The binder covers a mixed surface on its target, a DUF5680 domain-containing protein: aromatic and aliphatic side chains from several strands lie beside a helix, bordered by polar and charged loops.

Target sequence: MDLRELERFIILAREHTCLGRSRRLPPERPGAVEIVYREGSLSYRDSYFGQNRLIGQEVVRRAGTVVWGMNYLILIHDLPLAGEELAAFLQRAQLARYRERRLLGPHLFQERNLRYEDRNQGDLAFFQGETQVFYQQEELFRMHYCGGLVR

Starting minibinder, 73 residues: MYYIQITLYTLLKLAKRFINSKDIESVKRRVKSIMSAFKEEFEELYKELMKAKSVKEMIEAIERFWEKLQSGR

The predicted pose of the binder on its target:
Amino acid sequence: MDLRELERFIILAREHTCLGRSRRLPPERPGAVEIVYREGSLSYRDSYFGQNRLIGQEVVRRAGTVVWGMNYLILIHDLPLAGEELAAFLQRAQLARYRERRLLGPHLFQERNLRYEDRNQGDLAFFQGETQVFYQQEELFRMHYCGGLVR
Amino acid sequence: MYYIQITLYTLLKLAKRFINSKDIESVKRRVKSIMSAFKEEFEELYKELMKAKSVKEMIEAIERFWEKLQSGR
Repeated sequence: MDLRELERFIILAREHTCLGRSRRLPPERPGAVEIVYREGSLSYRDSYFGQNRLIGQEVVRRAGTVVWGMNYLILIHDLPLAGEELAAFLQRAQLARYRERRLLGPHLFQERNLRYEDRNQGDLAFFQGETQVFYQQEELFRMHYCGGLVR
Repeated sequence: MYYIQITLYTLLKLAKRFINSKDIESVKRRVKSIMSAFKEEFEELYKELMKAKSVKEMIEAIERFWEKLQSGR
């Protein structure tokens, strides 16, 4: 599988997830929430546990065989009233990246007092990074992630 | 994806903050704002929250919805 084809598919899957257009399934792991997107022989599954401290994994399969994955760890801080906008803001920030047709590389997005910062090292084959959201100087959200090709 | 969890956590924190409020309509207005980006994902929960007669009822509805998410129902 070509890495450009893989990147295109992950972007498409994440856009659908970001817009609430992905299908939830009964989880294969008790206590998880699982979301799936499929296109032809490609499938994307996001599976996570937790509420305000989450651990999760995205997996891409081609014809049933796992070809790519990403693990992530999320902390959602105890939110002030200003933090009520976090989910909608995060949606807009991430959609802006996907409209640029890229998954990696630094990304900054700001609206008023909310700032999204994402930075990473490596490439789609082997990478790590972190995402943060701030209200002024106060961190509301943090994600650590790492992933790559699976063979 | 985790947007569902961020939204649910935000709703729960809002409801707990205003647990003793007698102005349920002001809380419902905030709920509408928080949920606006994800209405299709939360259609049933949204209807329950708008029918709620107390913030306690809202918390109970949010917790039931979260439990259903974990079971896939």

The binder's first helix supplies most of the interface, setting Y2, Y3 and I6 against the target's nonpolar side chains. Its other three helices and the loop carrying F38 add contacts around the edge. All structures and binding effects described here are computed, and none has been measured by experiment. Each mutant is built on, and compared with, the best design so far.

## Mutant 1: I34V

If we introduce I34V, the prediction is steady binding. In the binder's second helix, I34 rests against target E84, and valine keeps that contact despite being one carbon smaller. The extra carbon appears dispensable, but the starting design remains the best so far.

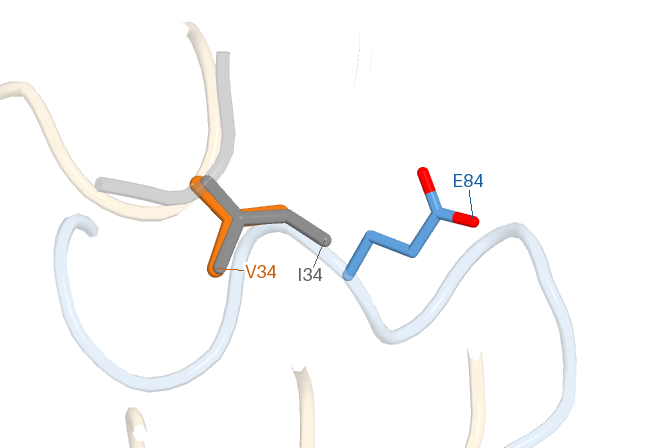
I34V beside target E84, with the old side chain in gray, the new one in orange and the target's residues in blue. Throughout, dashed lines are the polar contacts of just the one model drawn; the text counts only contacts that most of the models share.

## Mutant 2: E41D, W66Q

The E41D/W66Q variant is predicted to enhance affinity. In the binder's third helix, E41 touches target G20 and forms a salt bridge with target R24. The shorter aspartate keeps both and adds hydrogen bonds to target S22 and the G20 backbone. In the fourth helix, Q66 lies against target Q51, as tryptophan did. A closer fit to the target loop may explain the gain, although neither swap is tested alone. Both are carried forward.

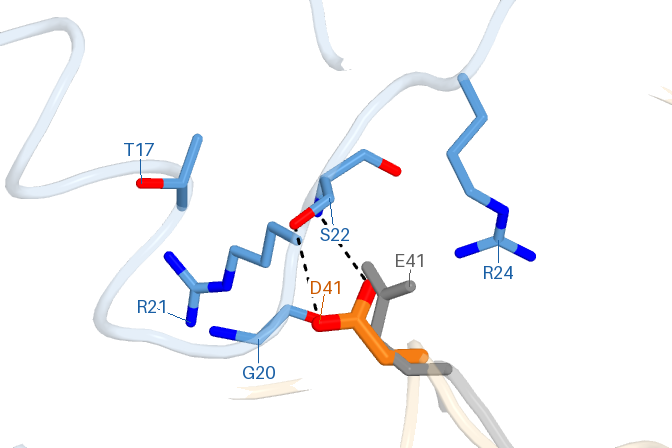
E41D with target T17, G20, R21, S22 and R24.

## Mutant 3: Q70K

The short version for Q70K: likely no change in predicted binding. Binder Q70, in the fourth helix, hydrogen-bonds to the backbone of target G31, whereas lysine only grazes that region. The hydrogen bond from binder Q5 to target Y48 also goes, suggesting that neither bond is decisive. Glutamine stays.

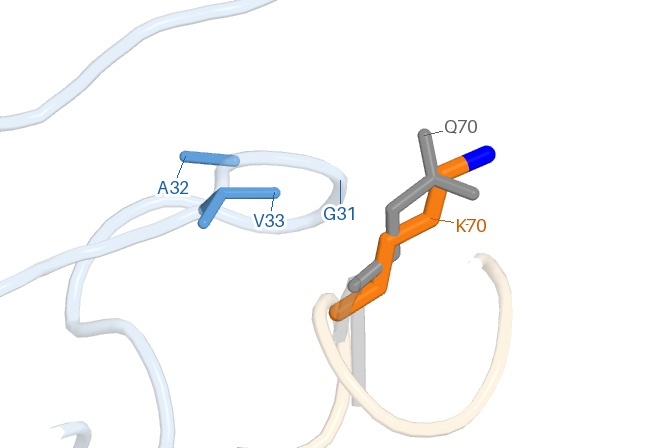
Q70K with target G31, A32 and V33.

## Mutant 4: V31M

Following V31M, the complex is predicted to be more stable. Neither side chain at this second-helix position makes lasting contact with the target, so direct contacts do not explain the result. Methionine may adjust the binder's own packing: elsewhere, binder Y2 now reaches target L90 and binder D41 settles against target S22. V31M joins the best design so far.

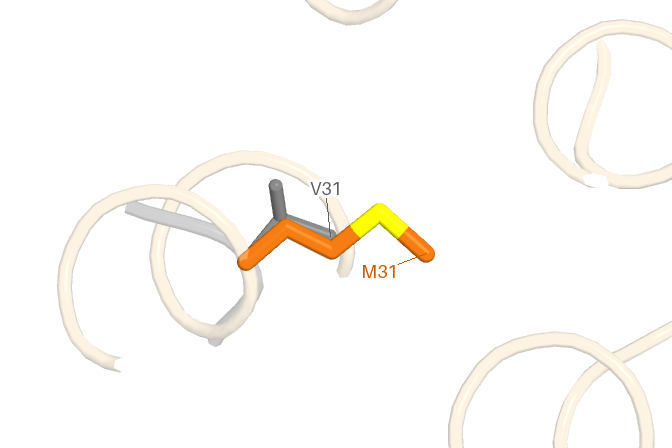
V31M, with no target residue near enough to be drawn.

## Mutant 5: A37L, F38N

With A37L and F38N installed, the design is expected to be a far inferior binder. Both sit in the loop after the second helix. Binder F38 lies against target G20, A87 and Q91, while asparagine offers only a hydrogen bond to Q91. Leucine keeps alanine's contact with target A88 but loses its backbone hydrogen bond to target Q91. Losing the ring's broad packing is a plausible cause, though either swap could contribute. Neither is kept.

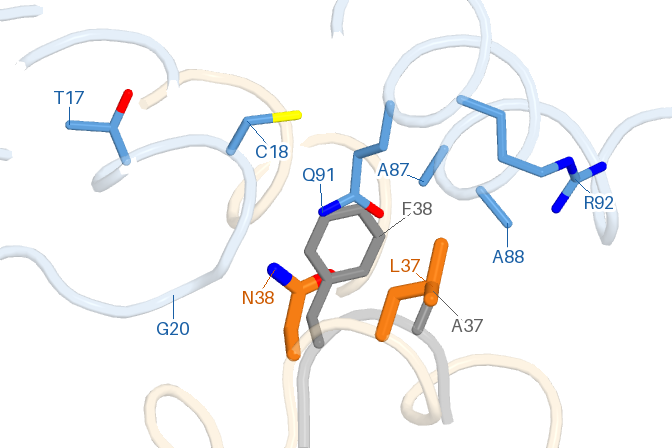
F38N and A37L among target residues including G20, A87, A88 and Q91.

## Mutant 6: Y3L, I4V, E44D

For the modelled complex, the Y3L/I4V/E44D variant is an affinity-neutral change. In the first helix, leucine retains tyrosine's contacts with target L90 and Q91 but gives up target T17 and C18. Binder I4 only brushes the target, and neither V4 nor either acid at binder position 44 touches it consistently. Position 3 apparently can do without a ring. The best design so far is unchanged.

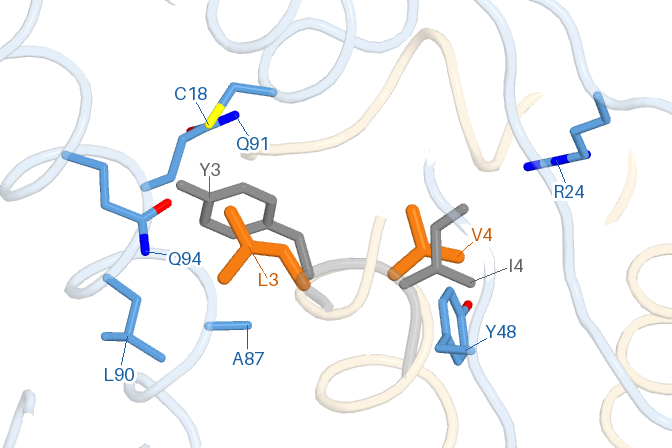
Y3L and I4V near target C18, Y48, L90, Q91 and Q94.

## Mutant 7: M1S, Y3L, T7A

If we introduce M1S, Y3L and T7A, we see tighter predicted binding. The binder's first residue shifts from target Y72 to target T17, and binder Y2 now packs against Y72. Binder L3 touches target C18, L90 and Q91, as tyrosine did, and binder position 7 still only skims target A87. A small first residue may leave room for Y2, but the swaps are not separated. All three are carried forward.

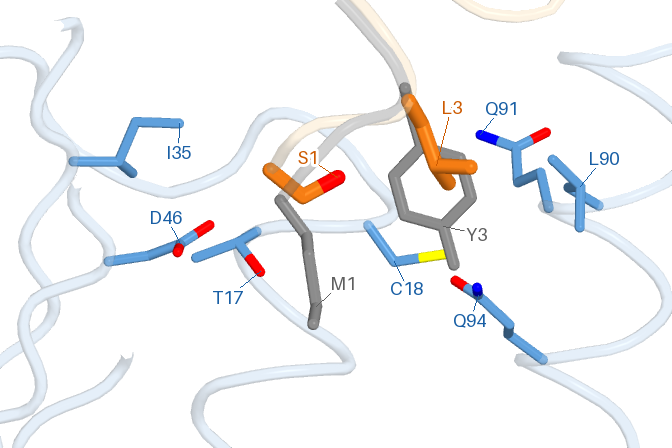
Y3L and M1S near target T17, C18, L90 and Q91.

## Mutant 8: L3I, F38V, F65M

In short, L3I with F38V and F65M gives much worse predicted binding. Isoleucine at binder position 3 trades target C18 for A87. Valine loses the loop phenylalanine's hold on target A87, A88 and Q91, and methionine in the fourth helix loses a faint contact with target R24. As in mutant 5, removal of the F38 ring accompanies a large loss, which makes it the leading suspect. The mutant is discarded.

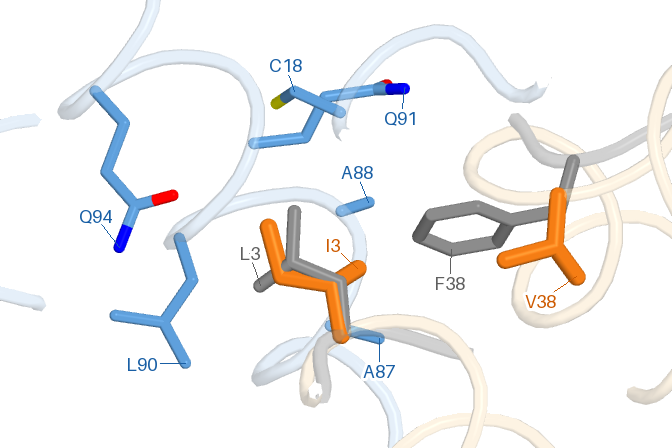
L3I and F38V near target C18, A87, A88, L90 and Q91.

## Mutant 9: I6N

Following I6N, the complex is predicted to be far less stable. Binder I6 reaches from the first helix into a nonpolar pocket formed by target I76, L86, A87 and F141. The mutant cannot be placed reliably on the target, so its contacts are unknown. Burying an amide there would probably strip it of water without supplying hydrogen-bond partners. Isoleucine stays.

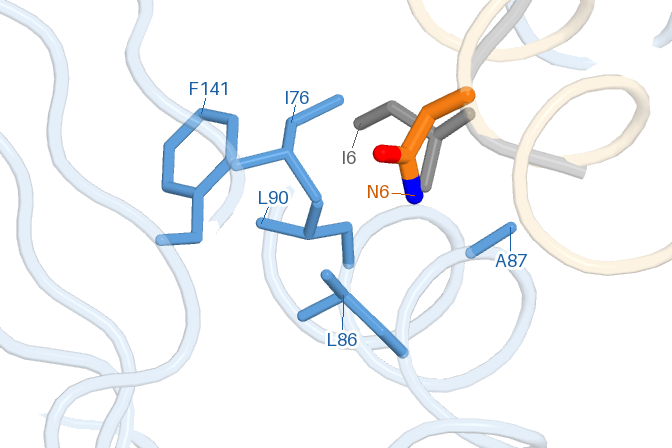
I6N laid onto the earlier design's pose, with target I76, L86, A87, L90 and F141.

## Mutant 10: L3Q, L69R, S71D

With L3Q, L69R and S71D installed, we expect an inferior binder. Glutamine keeps leucine's contacts with target C18 and L90, and exchanges packing against target Q91 for a hydrogen bond to Q94. In the fourth helix, R69 still lies against target R24 and V33 and adds a hydrogen bond to target Y48, but it brings a positive charge close to R24. Binder position 71 remains marginal. Repulsion, or added polarity at position 3, may outweigh the new bonds. None of the swaps is kept.

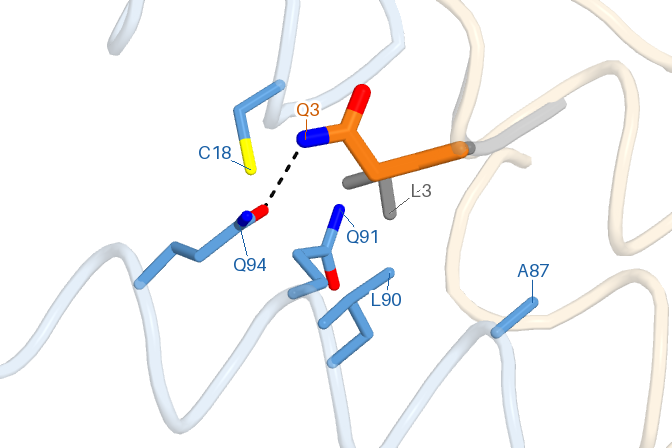
L3Q with target C18, A87, L90, Q91 and Q94.

## Mutant 11: A37P, L69M, R73E

In the modelled complex, A37P with L69M and R73E is affinity-neutral. Proline preserves alanine's contact with target A88 and its backbone hydrogen bond to target Q91. Methionine covers target R24 and V33 as leucine does, and the binder's last residue hardly reaches R24 with either charge. Binder D41 loses its salt bridge to R24 but gains hydrogen bonds to the nearby target backbone, perhaps in compensation. The best design so far stands.

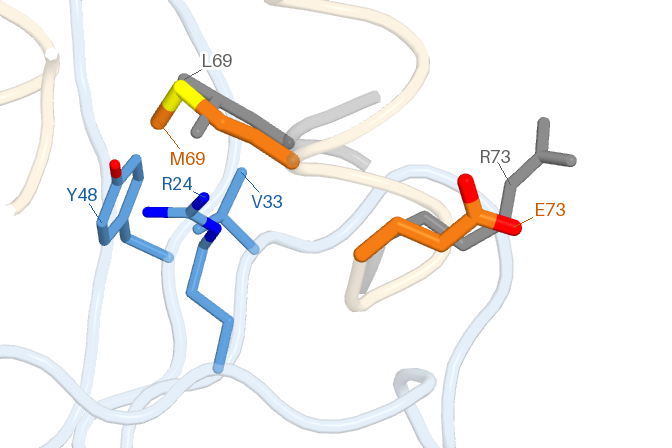
L69M and R73E with target R24, V33 and Y48.

## Mutant 12: Y2F, I34Y, A37I

The Y2F/I34Y/A37I variant is computed to reduce affinity sharply. Phenylalanine keeps tyrosine's packing against target Y72, I74, F141 and M143, but lacks the hydroxyl that bonds to target Q94. Binder Y34 adds a hydrogen bond to target E84. Binder I37 touches target A87 and A88 but loses the backbone bond to Q91, while binder F38 loses contact with all three. Both the missing hydroxyl and crowding of F38 by larger neighbours could be responsible. The swaps are dropped.

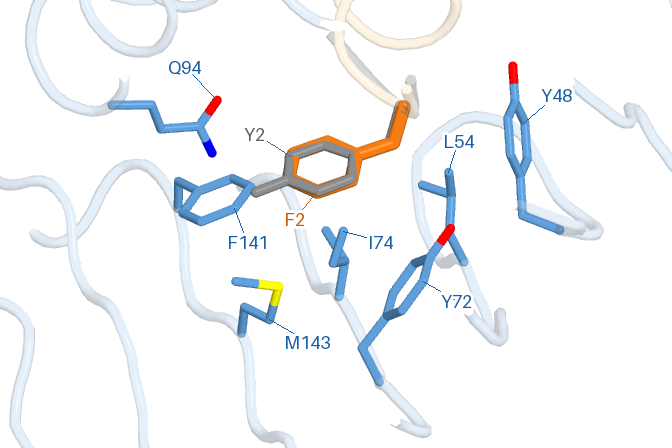
Y2F near target Y72, I74, Q94, F141 and M143.

## Mutant 13: V27I, L69M

If we introduce V27I and L69M, predicted binding holds steady. Binder position 27, in the second helix, has no lasting target contact before or after. Methionine again stands in for leucine against target R24 and V33, suggesting that either uncharged, nonpolar side chain suits this spot. Neither swap is adopted.

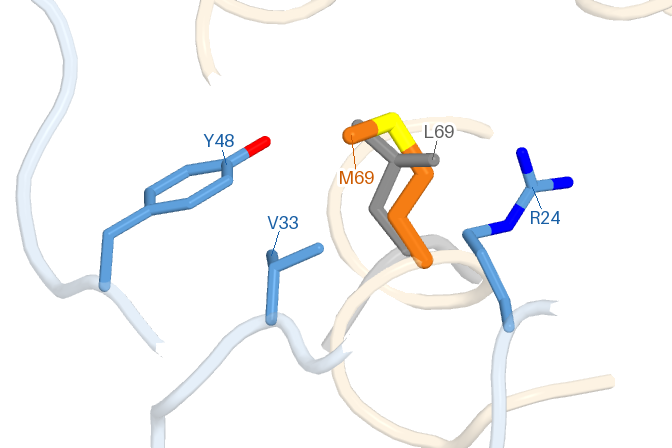
L69M with target R24, V33 and Y48.

## Mutant 14: S1T, L3F, I6M

The S1T/L3F/I6M variant is predicted to lower affinity greatly. Each larger side chain keeps its old partners and reaches further: binder T1 to target D46, F3 to target Q94, and M6 to target L90. The contacts alone therefore do not explain the loss. Flexible methionine may fit the pocket less well than branched isoleucine, but that swap is not isolated. The mutant is set aside.

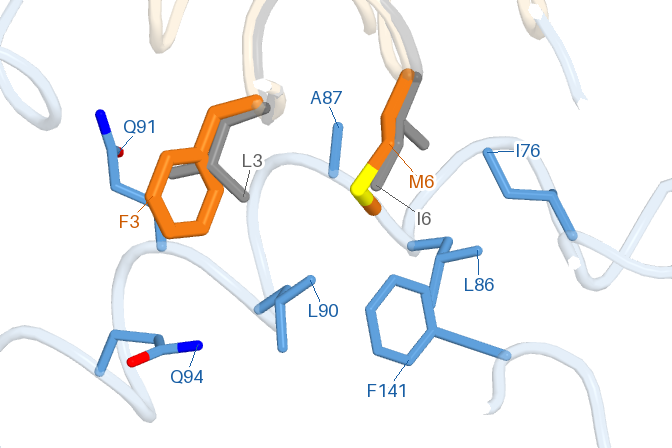
I6M and L3F near target I76, L86, L90, Q94 and F141.

## Mutant 15: R73E

The short version for R73E: no change in binding is expected. The binder's terminal residue only brushes target R24, whether as arginine or glutamate. Opposite charges might attract, but probably gain little from so slight an encounter at a chain end. Arginine stays.

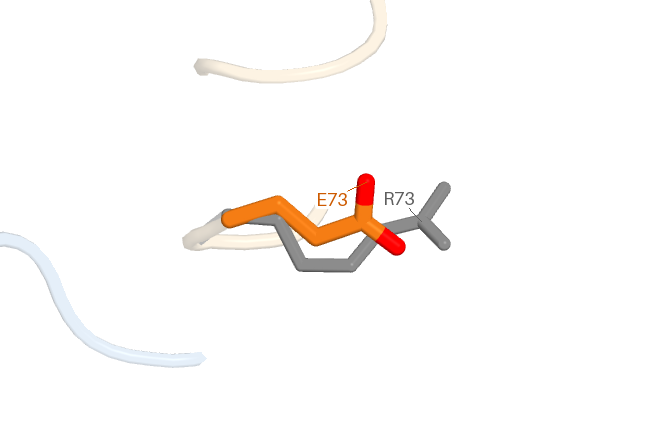
R73E, with no target residue close enough to appear.

## Mutant 16: A7L, Y9R, R30S

Following A7L, Y9R and R30S, the modelled complex is much less stable. In the first helix, R9 keeps tyrosine's contact with target N52 and adds hydrogen bonds to it and to the target H77 backbone, plus a salt bridge to target D78. In the second helix, serine removes the salt bridge from binder R30 to target E84. Binder L7, like alanine, scarcely meets target A87. Elsewhere, binder Y2 leaves target Y72 and binder D41 loses its bridge to target R24. The new polar contacts apparently cannot offset the losses, and nothing is carried forward.

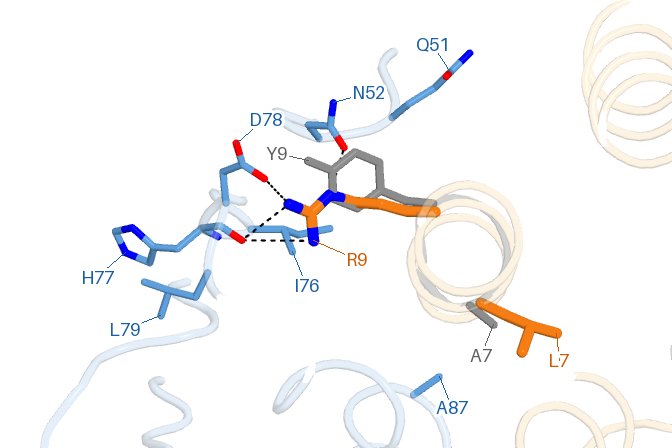
Y9R and A7L near target N52, I76, H77, D78 and A87.

## Mutant 17: S1L, Y2L, I34H

With S1L, Y2L and I34H installed, the design is predicted to be a much poorer binder. Binder L2 touches target Y48, Y72 and I74, but loses tyrosine's contacts with target F141 and M143 and its hydrogen bond to Q94. Binder L1 moves from target T17 to Y72 and M143, while binder H34 adds a hydrogen bond to the target E84 backbone. Together with mutant 12, this suggests that Y2 matters, although both mutants also put a ring at position 34. The swaps are rejected.

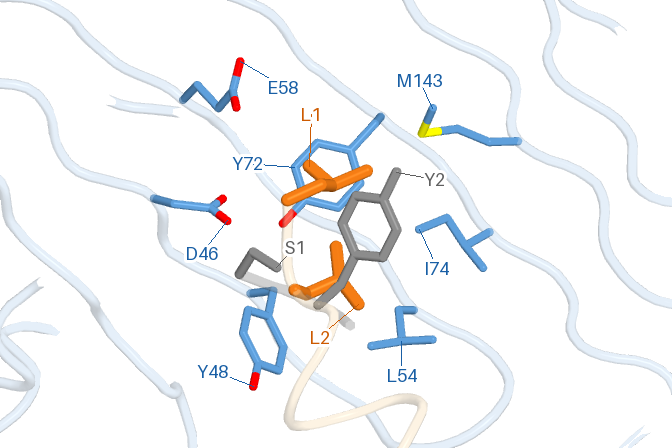
Y2L and S1L near target Y48, Y72, I74 and M143.

## Mutant 18: L14G, E40S, F65A

For the binder in complex with the target, L14G/E40S/F65A is a predicted affinity-reducing change. The original side chains make only glancing contacts: binder L14 with target E84, E40 with target L19, G20 and R21, and F65 with target R24. The swaps remove those with R21 and R24, which explains little. Glycine in the first helix and a missing ring in the fourth may instead weaken the binder's fold. None is retained.

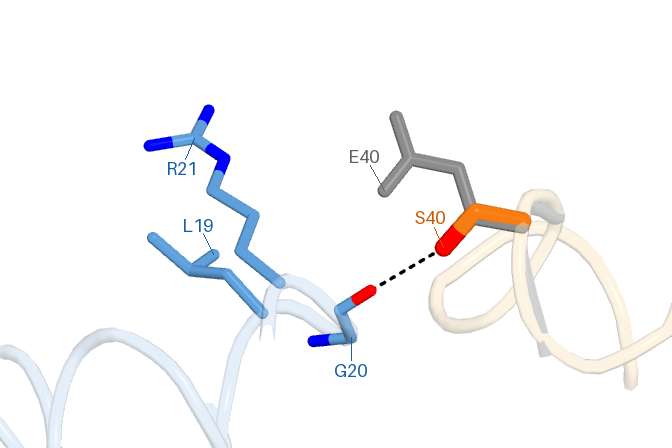
E40S with target L19, G20 and R21.

## Mutant 19: A37P

If we introduce A37P alone, computed binding stays about the same. Proline keeps the contact with target A88 and the backbone hydrogen bond to target Q91, although binder F38 slips off A88. The loop seems to accept proline's restricted backbone without benefiting from it, and alanine stays.

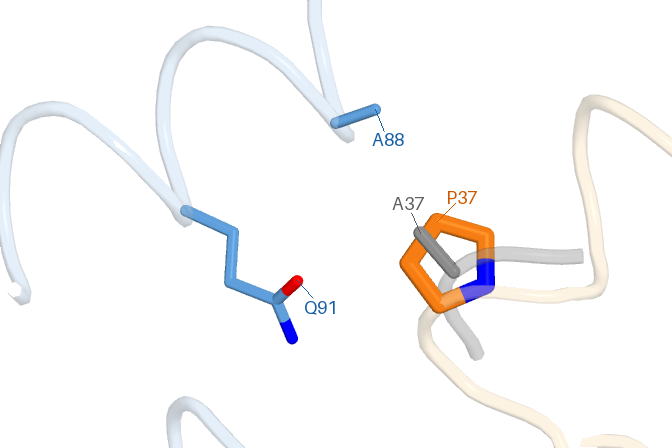
A37P with target A88 and Q91.

## What the target wants

The best design overall is mutant 7, which carries M1S, Y3L, T7A, V31M, E41D and W66Q. It is predicted to bind far better than the start, and its interface is modelled with confidence.

Final sequence: SYLIQIALYTLLKLAKRFINSKDIESVKRRMKSIMSAFKEDFEELYKELMKAKSVKEMIEAIERFQEKLQSGR

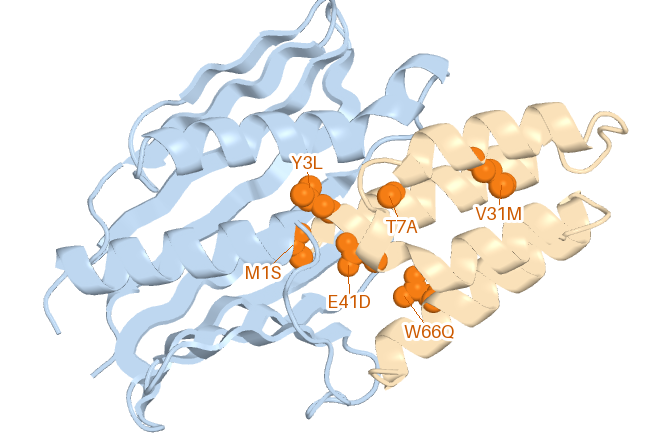
The whole final complex, with the target in pale blue, the binder in pale orange and side chains that differ from the start as orange spheres.

The predictions favor an interface built on the binder's first helix. The clearest case is I6, a branched nonpolar side chain in the pocket of target I76, L86, A87 and F141. Combined swaps also point to tyrosine at binder position 2, packing across the target's strands and bonding to its Q94, and to phenylalanine at position 38, against target A87, A88 and Q91. A small first residue and leucine at position 3 suit this arrangement, with alanine or proline at position 37.

At the edge, the favored design places binder D41 and a nonpolar residue 69 beside target R24, and pairs binder K13 and R30 with target D78 and E84. Methionine at binder position 31 helps without steady contact with the target. The predictions argue against a polar residue at binder position 6 and, less directly, against replacing Y2 or F38, crowding positions 34 and 37, pressing a positive charge against target R24, or stripping large side chains from the binder's helices.